# Substitutions in a nanobody against the HigB toxin

HigB is the mRNA-degrading endonuclease of the Pseudomonas HigAB toxin-antitoxin module.

Target sequence: MHLLGRDKLGPLKGRDKGLDKWIVSWVSEVIHASWNDSADLLAQFPKAQQIASGIFRFCVVTGNYMIEVRVAFPQRVALITTLITIEESNGH

Starting nanobody (VHH): EVQLQASGGGLVQAGGSLRLSCAASRSLSDFVVFGWYRQAPGKQRELVASIAIDGGTYYPDSVKGRFAISRDNAENTVYLQMNSLKPEDTAVYYCNTLGFRMQDFWGQGTQVTVSS

Structure prediction before any mutation:
Amino acid sequence: MHLLGRDKLGPLKGRDKGLDKWIVSWVSEVIHASWNDSADLLAQFPKAQQIASGIFRFCVVTGNYMIEVRVAFPQRVALITTLITIEESNGH
Amino acid sequence: EVQLQASGGGLVQAGGSLRLSCAASRSLSDFVVFGWYRQAPGKQRELVASIAIDGGTYYPDSVKGRFAISRDNAENTVYLQMNSLKPEDTAVYYCNTLGFRMQDFWGQGTQVTVSS
């Protein structure tokens, strides 16, 4: 997939070595993915949530954040739109 | 809204080359990605090249090393250079773009015919 909007991940970088490794791995998995539809995405990321047509949220390894991504499957685009803090969405 | 005008199709012998053009009515920087797709009779439309706003390119294995996508931001135009053409490359070729809200826009097709 063309993974775009990676600048939205800036607030997560450099905070924790485990988080940095997770981000590198997640970015690599998305770039090398060839999703034809939402089923392919959810098969690779079973904990991801589809919140609307073409809109998905990925759980970050620490559980404090979700990455919201807009996906256009025919164009092979994954656009990072928002970084969600769990305290903002549900408090913990 | 954007209008996409695809051109440059035609008849070419196998092993030949063709260059397709996709002229956009707006700045290319307003869009996330531009792509070339093709559809042969009785087949599904397939992506053959794309270029994202960050300059990243993608090609499926069927055309990798033979096709090259490029853009000219000053002319609001995206190109597909097709080399070493094969009869199986015969199709109608379409350009497409994707806006930042994931709205897609399609150009009219241009016929490419590769004779043996």

The site on HigB consists mostly of strands (H2 to L4, R70 to A72, R76, V77 and L79), with helical P74 and Q75 and loop residue M1. Numbering is sequential along each chain and follows no antibody scheme. Below, residues belong to the binder unless assigned to the target.

All structures are computer models, and all effects on binding are predicted from them rather than measured. Each candidate is built from, and compared with, the incumbent, the best design so far.

## Y to F at position 58, N to K at position 96

Problem: What follows from removing a CDR2 hydroxyl and adding a CDR3 charge?

Solution: The candidate ranks far lower and is discarded. In the incumbent, Y58 lies against target R76 and N96 hydrogen-bonds to target Q75. The candidate cannot be reliably placed on HigB. Lysine may disrupt the hydrogen bond, but neither substitution can be blamed alone.

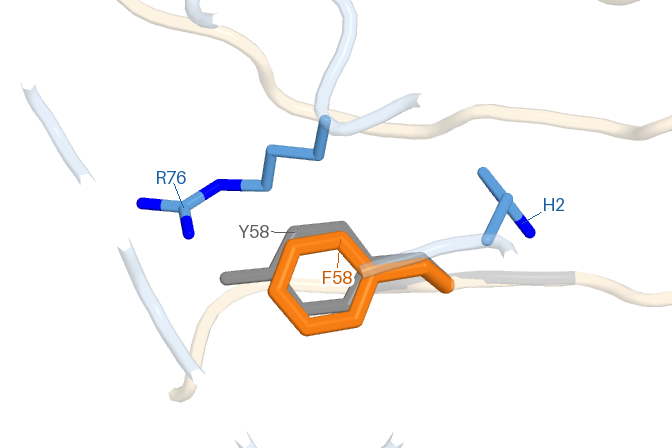
Y to F at position 58, overlaid on the earlier pose, with the old side chain gray, the new orange, and target H2 and R76 blue. Dashes in these pictures mark polar contacts in a single prediction; the description keeps to bonds found in a majority of the models.

## D to E at position 54, F to A at position 100

Problem: How does a longer CDR2 acid fare alongside the removal of a CDR3 ring?

Solution: The pair is predicted to impair binding and is dropped. Beforehand, D54 contacts target L4 and F100 grazes target L79. Afterward the pose is uncertain, so contacts cannot identify the cause.

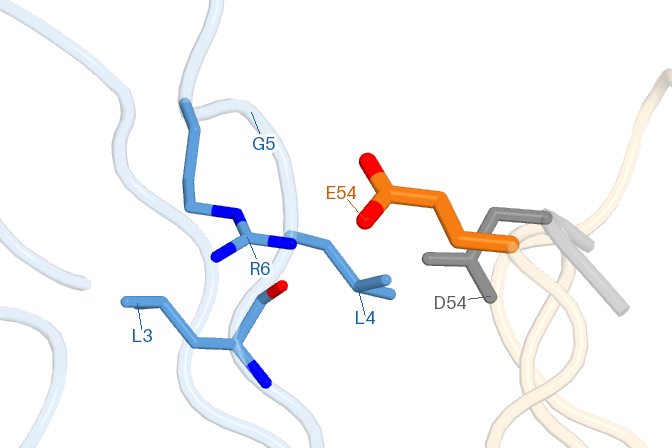
D to E at position 54, near target L3, L4, G5 and R6.

## T to L at position 57

Problem: What does a larger, nonpolar side chain do here in CDR2?

Solution: The candidate outperforms the starting design in silico and becomes the incumbent. Threonine and leucine both merely brush target H2, so the contacts leave the gain unexplained.

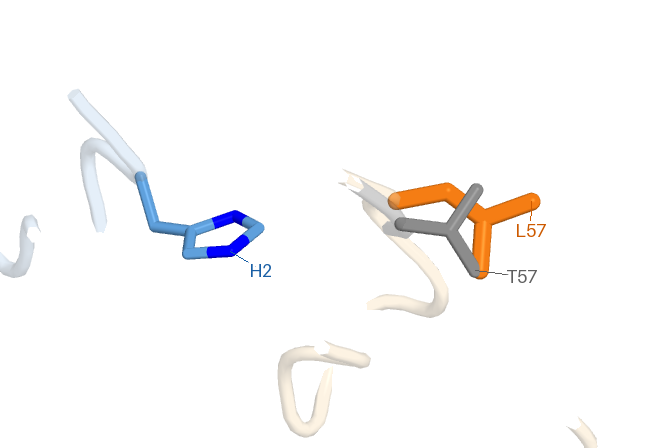
T to L at position 57, beside target H2.

## F to V at position 100

Problem: What happens when a CDR3 ring gives way to a small branched side chain?

Solution: This candidate is a poorer predicted binder, so F100 stays. Both residues make only marginal contact with target L79. Valine is still hydrophobic, which suggests that size or shape matters here.

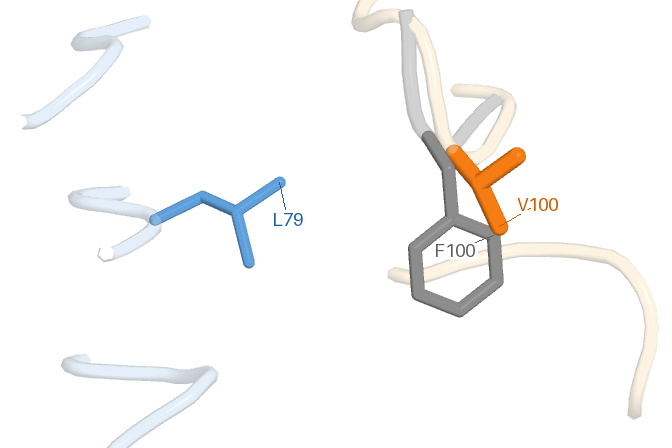
F to V at position 100, beside target L79.

## G to N at position 56, Y to S at position 58

Problem: How do two polar substitutions in CDR2 fare?

Solution: The candidate is predicted to bind far worse and is set aside. In the incumbent, G56 skims target H2 and Y58 rests on target R76, whereas the candidate has no dependable pose. Losing glycine's flexibility, tyrosine's packing or both could be responsible.

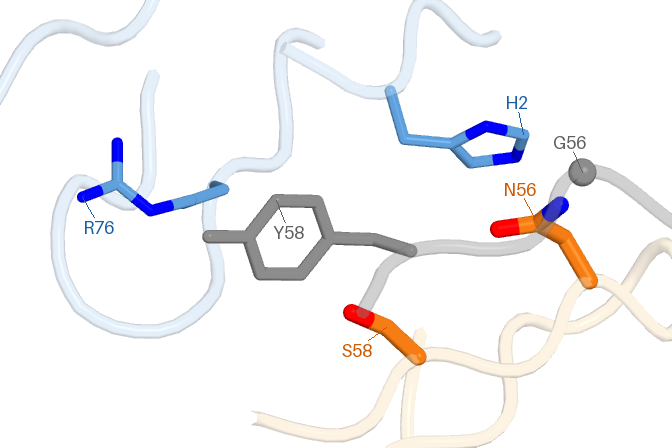
G to N at position 56 and Y to S at position 58, near target H2 and R76.

## S to D at position 50, Y to G at position 58

Problem: What if CDR2 gains an acid and sheds a ring?

Solution: The candidate ranks about level, and the incumbent stays. D50 keeps serine's hydrogen bond to target H2, adds packing there and forms a salt bridge with target R76. G58 hardly reaches that arginine, on which tyrosine rests. Elsewhere, V32 gains contact with target V77, while M102 loses target V71 and A72. The new charge pair may offset the lost packing.

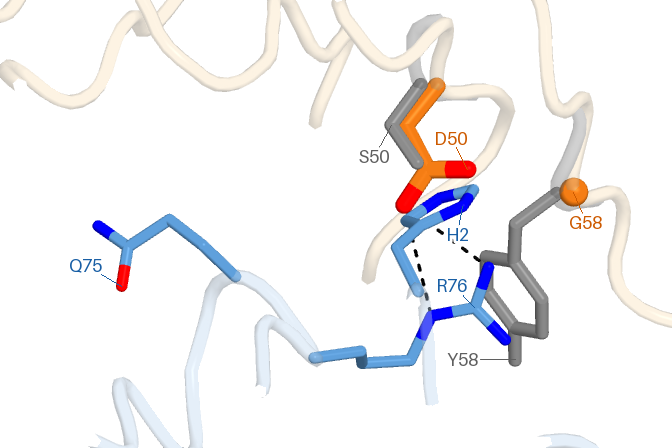
S to D at position 50 and Y to G at position 58, near target H2, Q75 and R76.

## Y to R at position 58

Problem: How does a positive charge compare with this CDR2 ring?

Solution: It underperforms by a wide margin in silico and is rejected. Y58 packs against target R76, but with arginine no trustworthy pose emerges. Repulsion between the two arginines is a plausible cause.

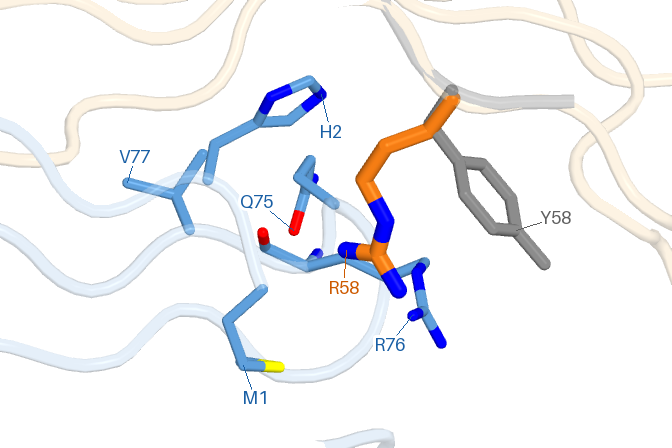
Y to R at position 58, overlaid on the earlier pose, with target M1, H2, Q75, R76 and V77.

## S to T at position 50, L to K at position 98

Problem: What comes of an extra methyl in CDR2 and a lysine in CDR3?

Solution: The candidate ranks lower and is not kept. Position 50 trades its hydrogen bond to target H2 for packing against target Q75. Position 98 stays against target Q75 but shifts from target V77 to A72, nonpolar residues that probably suit leucine better.

The changes spread: Y37 moves its hydrogen bond from the target's P74 backbone to Q75, and L47 loses target R76. A52 loses target H2, while D54 gains a hydrogen bond to it. Either substitution could drive this rearrangement.

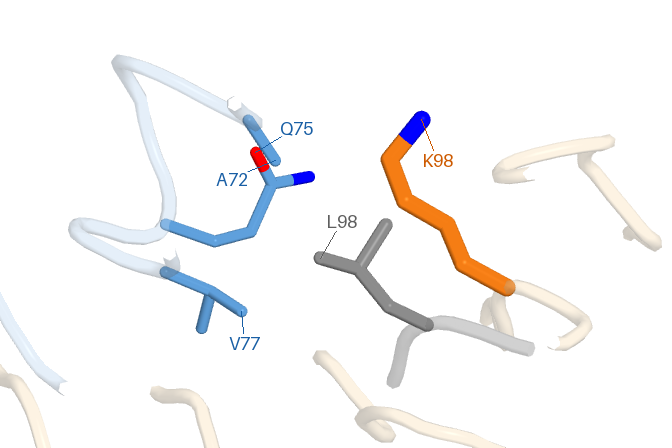
L to K at position 98, near target A72, Q75 and V77.

## D to P at position 54

Problem: What does proline do in the CDR2 loop?

Solution: It is predicted to impair binding severely, so D54 remains. Aspartate sits against target L4, while the candidate's placement is unresolved. Proline restricts the backbone and lacks an amide hydrogen, so it may distort the loop.

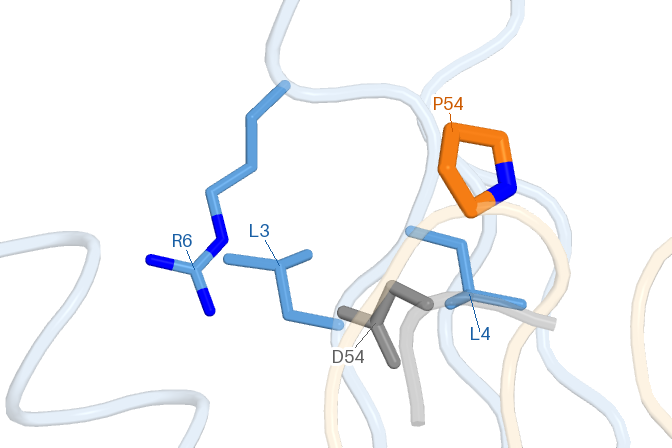
D to P at position 54, near target L3, L4 and R6.

## F to W at position 100

Problem: How does a larger aromatic in CDR3 compare?

Solution: Predicted binding is essentially unchanged, and the incumbent stands. Tryptophan packs against target L79, which phenylalanine only grazes, and D104 gains a hydrogen bond to target Q75. A large ring seems acceptable, but added contact need not raise the ranking.

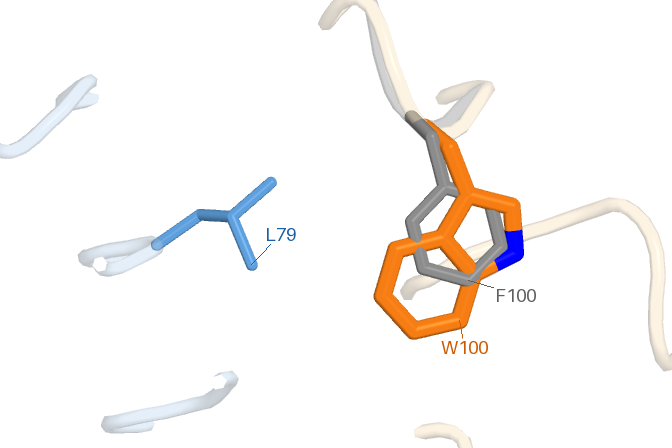
F to W at position 100, beside target L79.

## Y to W at position 58, F to Q at position 100

Problem: What results from a bigger CDR2 ring and a CDR3 amide?

Solution: The candidate underperforms in silico and is dropped. Position 58 still leans on target R76, and position 100 still skims target L79, so contacts offer no explanation. Losing the ring at 100 would fit the valine result, though W58 may contribute.

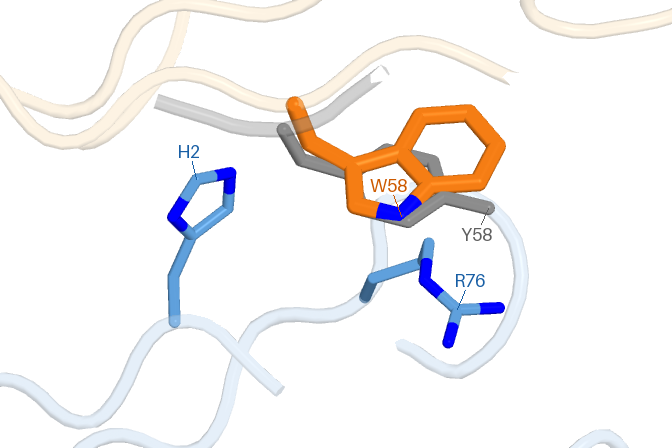
Y to W at position 58, near target H2 and R76.

## Y to L at position 58, Q to R at position 103

Problem: How does leucine in CDR2 fare with arginine in CDR3?

Solution: The candidate is a better predicted binder, and both substitutions join L57 in the incumbent. L58 retains tyrosine's contact with target R76 and also packs against target M1 and H2. Position 103 has no persistent target contact before or after.

Elsewhere, V32 gains packing with target V77 and Y37 with target P74, D104 hydrogen-bonds to target Q75, and L47 loses target R76. Branched leucine may fit this corner better than a flat ring, but its effect cannot be separated from that of R103.

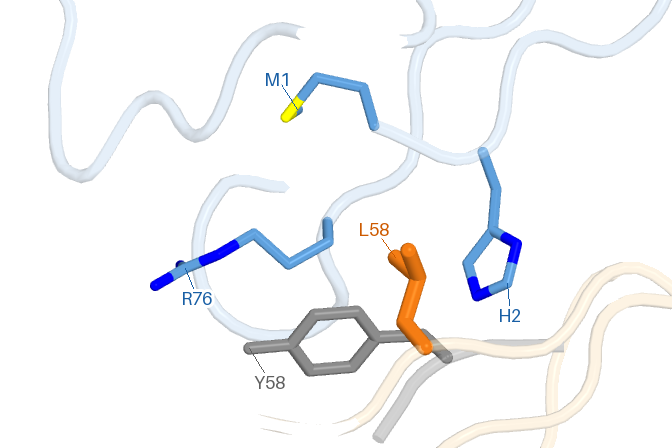
Y to L at position 58, near target M1, H2 and R76.

## A to D at position 52

Problem: What if an acid replaces this small CDR2 residue?

Solution: The two designs rank about equally, so A52 stays. Aspartate preserves alanine's packing against target H2 and L4 and hydrogen-bonds to the histidine, which V33 now also contacts. The cost of stripping water from the acid may cancel these gains.

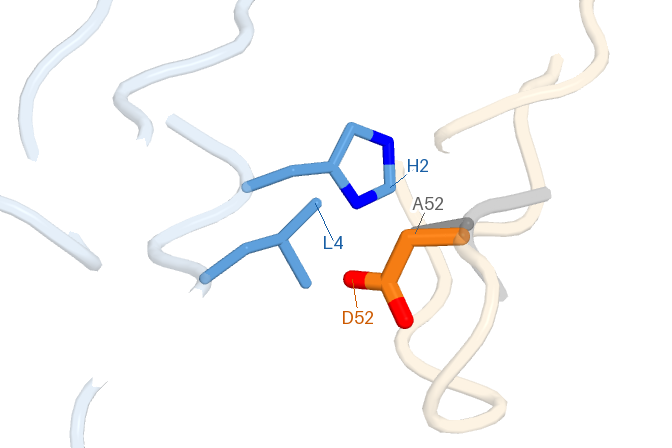
A to D at position 52, near target H2 and L4.

## D to E at position 54

Problem: What does lengthening this CDR2 acid do on its own?

Solution: The candidate is predicted to bind worse and is discarded. Both acids lie against target L4, so contacts do not distinguish them. With charge unchanged, the shorter aspartate may better suit the loop's geometry.

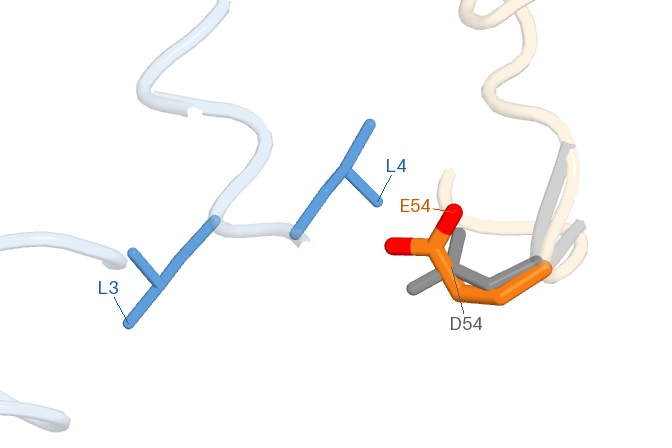
D to E at position 54, near target L3 and L4.

## R to V at position 101

Problem: How does a nonpolar residue compare with this CDR3 arginine?

Solution: It ranks far lower, and the incumbent holds. Both residues only brush target R70, and Y37 loses its packing against target P74. These modest changes do not account for so large a drop.

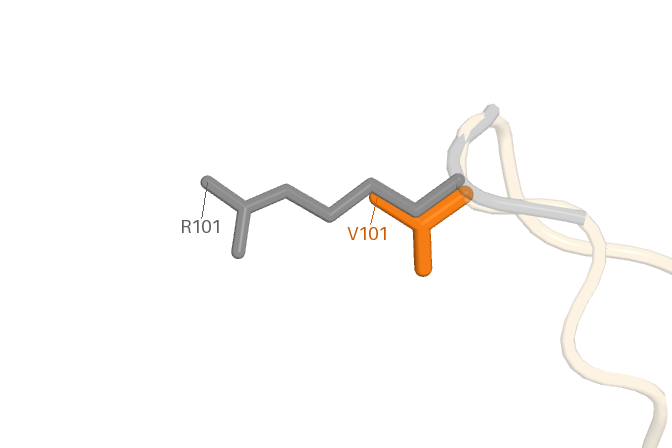
R to V at position 101, with no target residue near enough to draw.

## V to L at position 32, R to D at position 101

Problem: What follows from a longer CDR1 side chain and a CDR3 charge reversal?

Solution: The pair is predicted to improve binding and enters the incumbent. L32 keeps valine's contact with target L4 and exchanges target V77 for L79, staying on a hydrophobic patch. D101, like arginine, only grazes target R70, although the opposite charge may help. Neither substitution is tested alone. Y37 again loses its packing against target P74, so that loss is unlikely to explain the V101 result by itself.

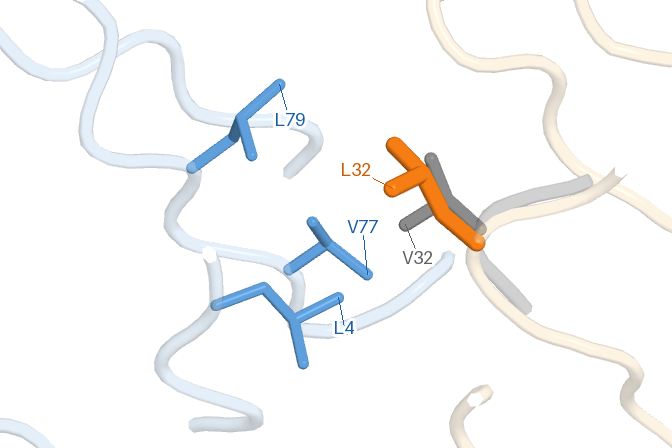
V to L at position 32, near target L4, V77 and L79.

## The resulting design

The best design combines L32, L57, L58, D101 and R103, and ranks far higher than the start, with a confidently modelled interface.

Final sequence: EVQLQASGGGLVQAGGSLRLSCAASRSLSDFLVFGWYRQAPGKQRELVASIAIDGGLLYPDSVKGRFAISRDNAENTVYLQMNSLKPEDTAVYYCNTLGFDMRDFWGQGTQVTVSS

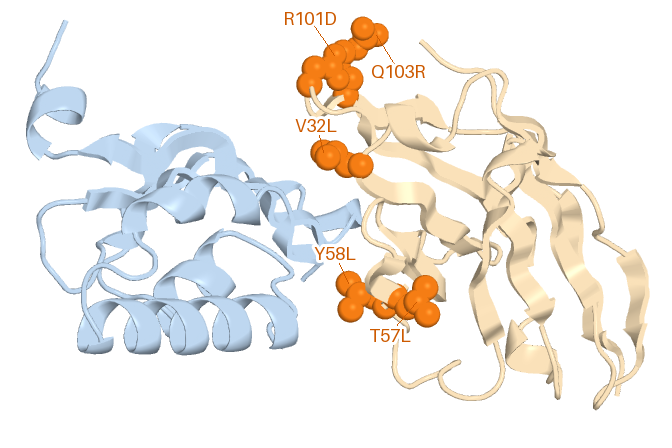
The final complex, with the target pale blue, the binder pale orange and side chains that differ from the start as orange spheres.

## What HigB wants from a binder

The predictions favor nonpolar side chains across the target's strands: L32 on target L4 and L79, V33 and L98 around target V77, A52 and I53 on target L4, and M102 along target R70 to A72. L58, introduced together with R103, covers target M1, H2 and R76.

Hydrogen bonds complement this packing, linking S50 to target H2, framework Y37 to the target's P74 backbone, and N96 and D104 to target Q75. Most of these roles are inferred from modelled contacts rather than isolated substitutions.

The predictions also favor aspartate at 54, leucine at 57 and a large aromatic at 100. They disfavor arginine at 58 beside target R76, proline or glutamate at 54, and valine at 100 or 101. Lysines at 96 and 98 are suspect, although each appears only in a pair.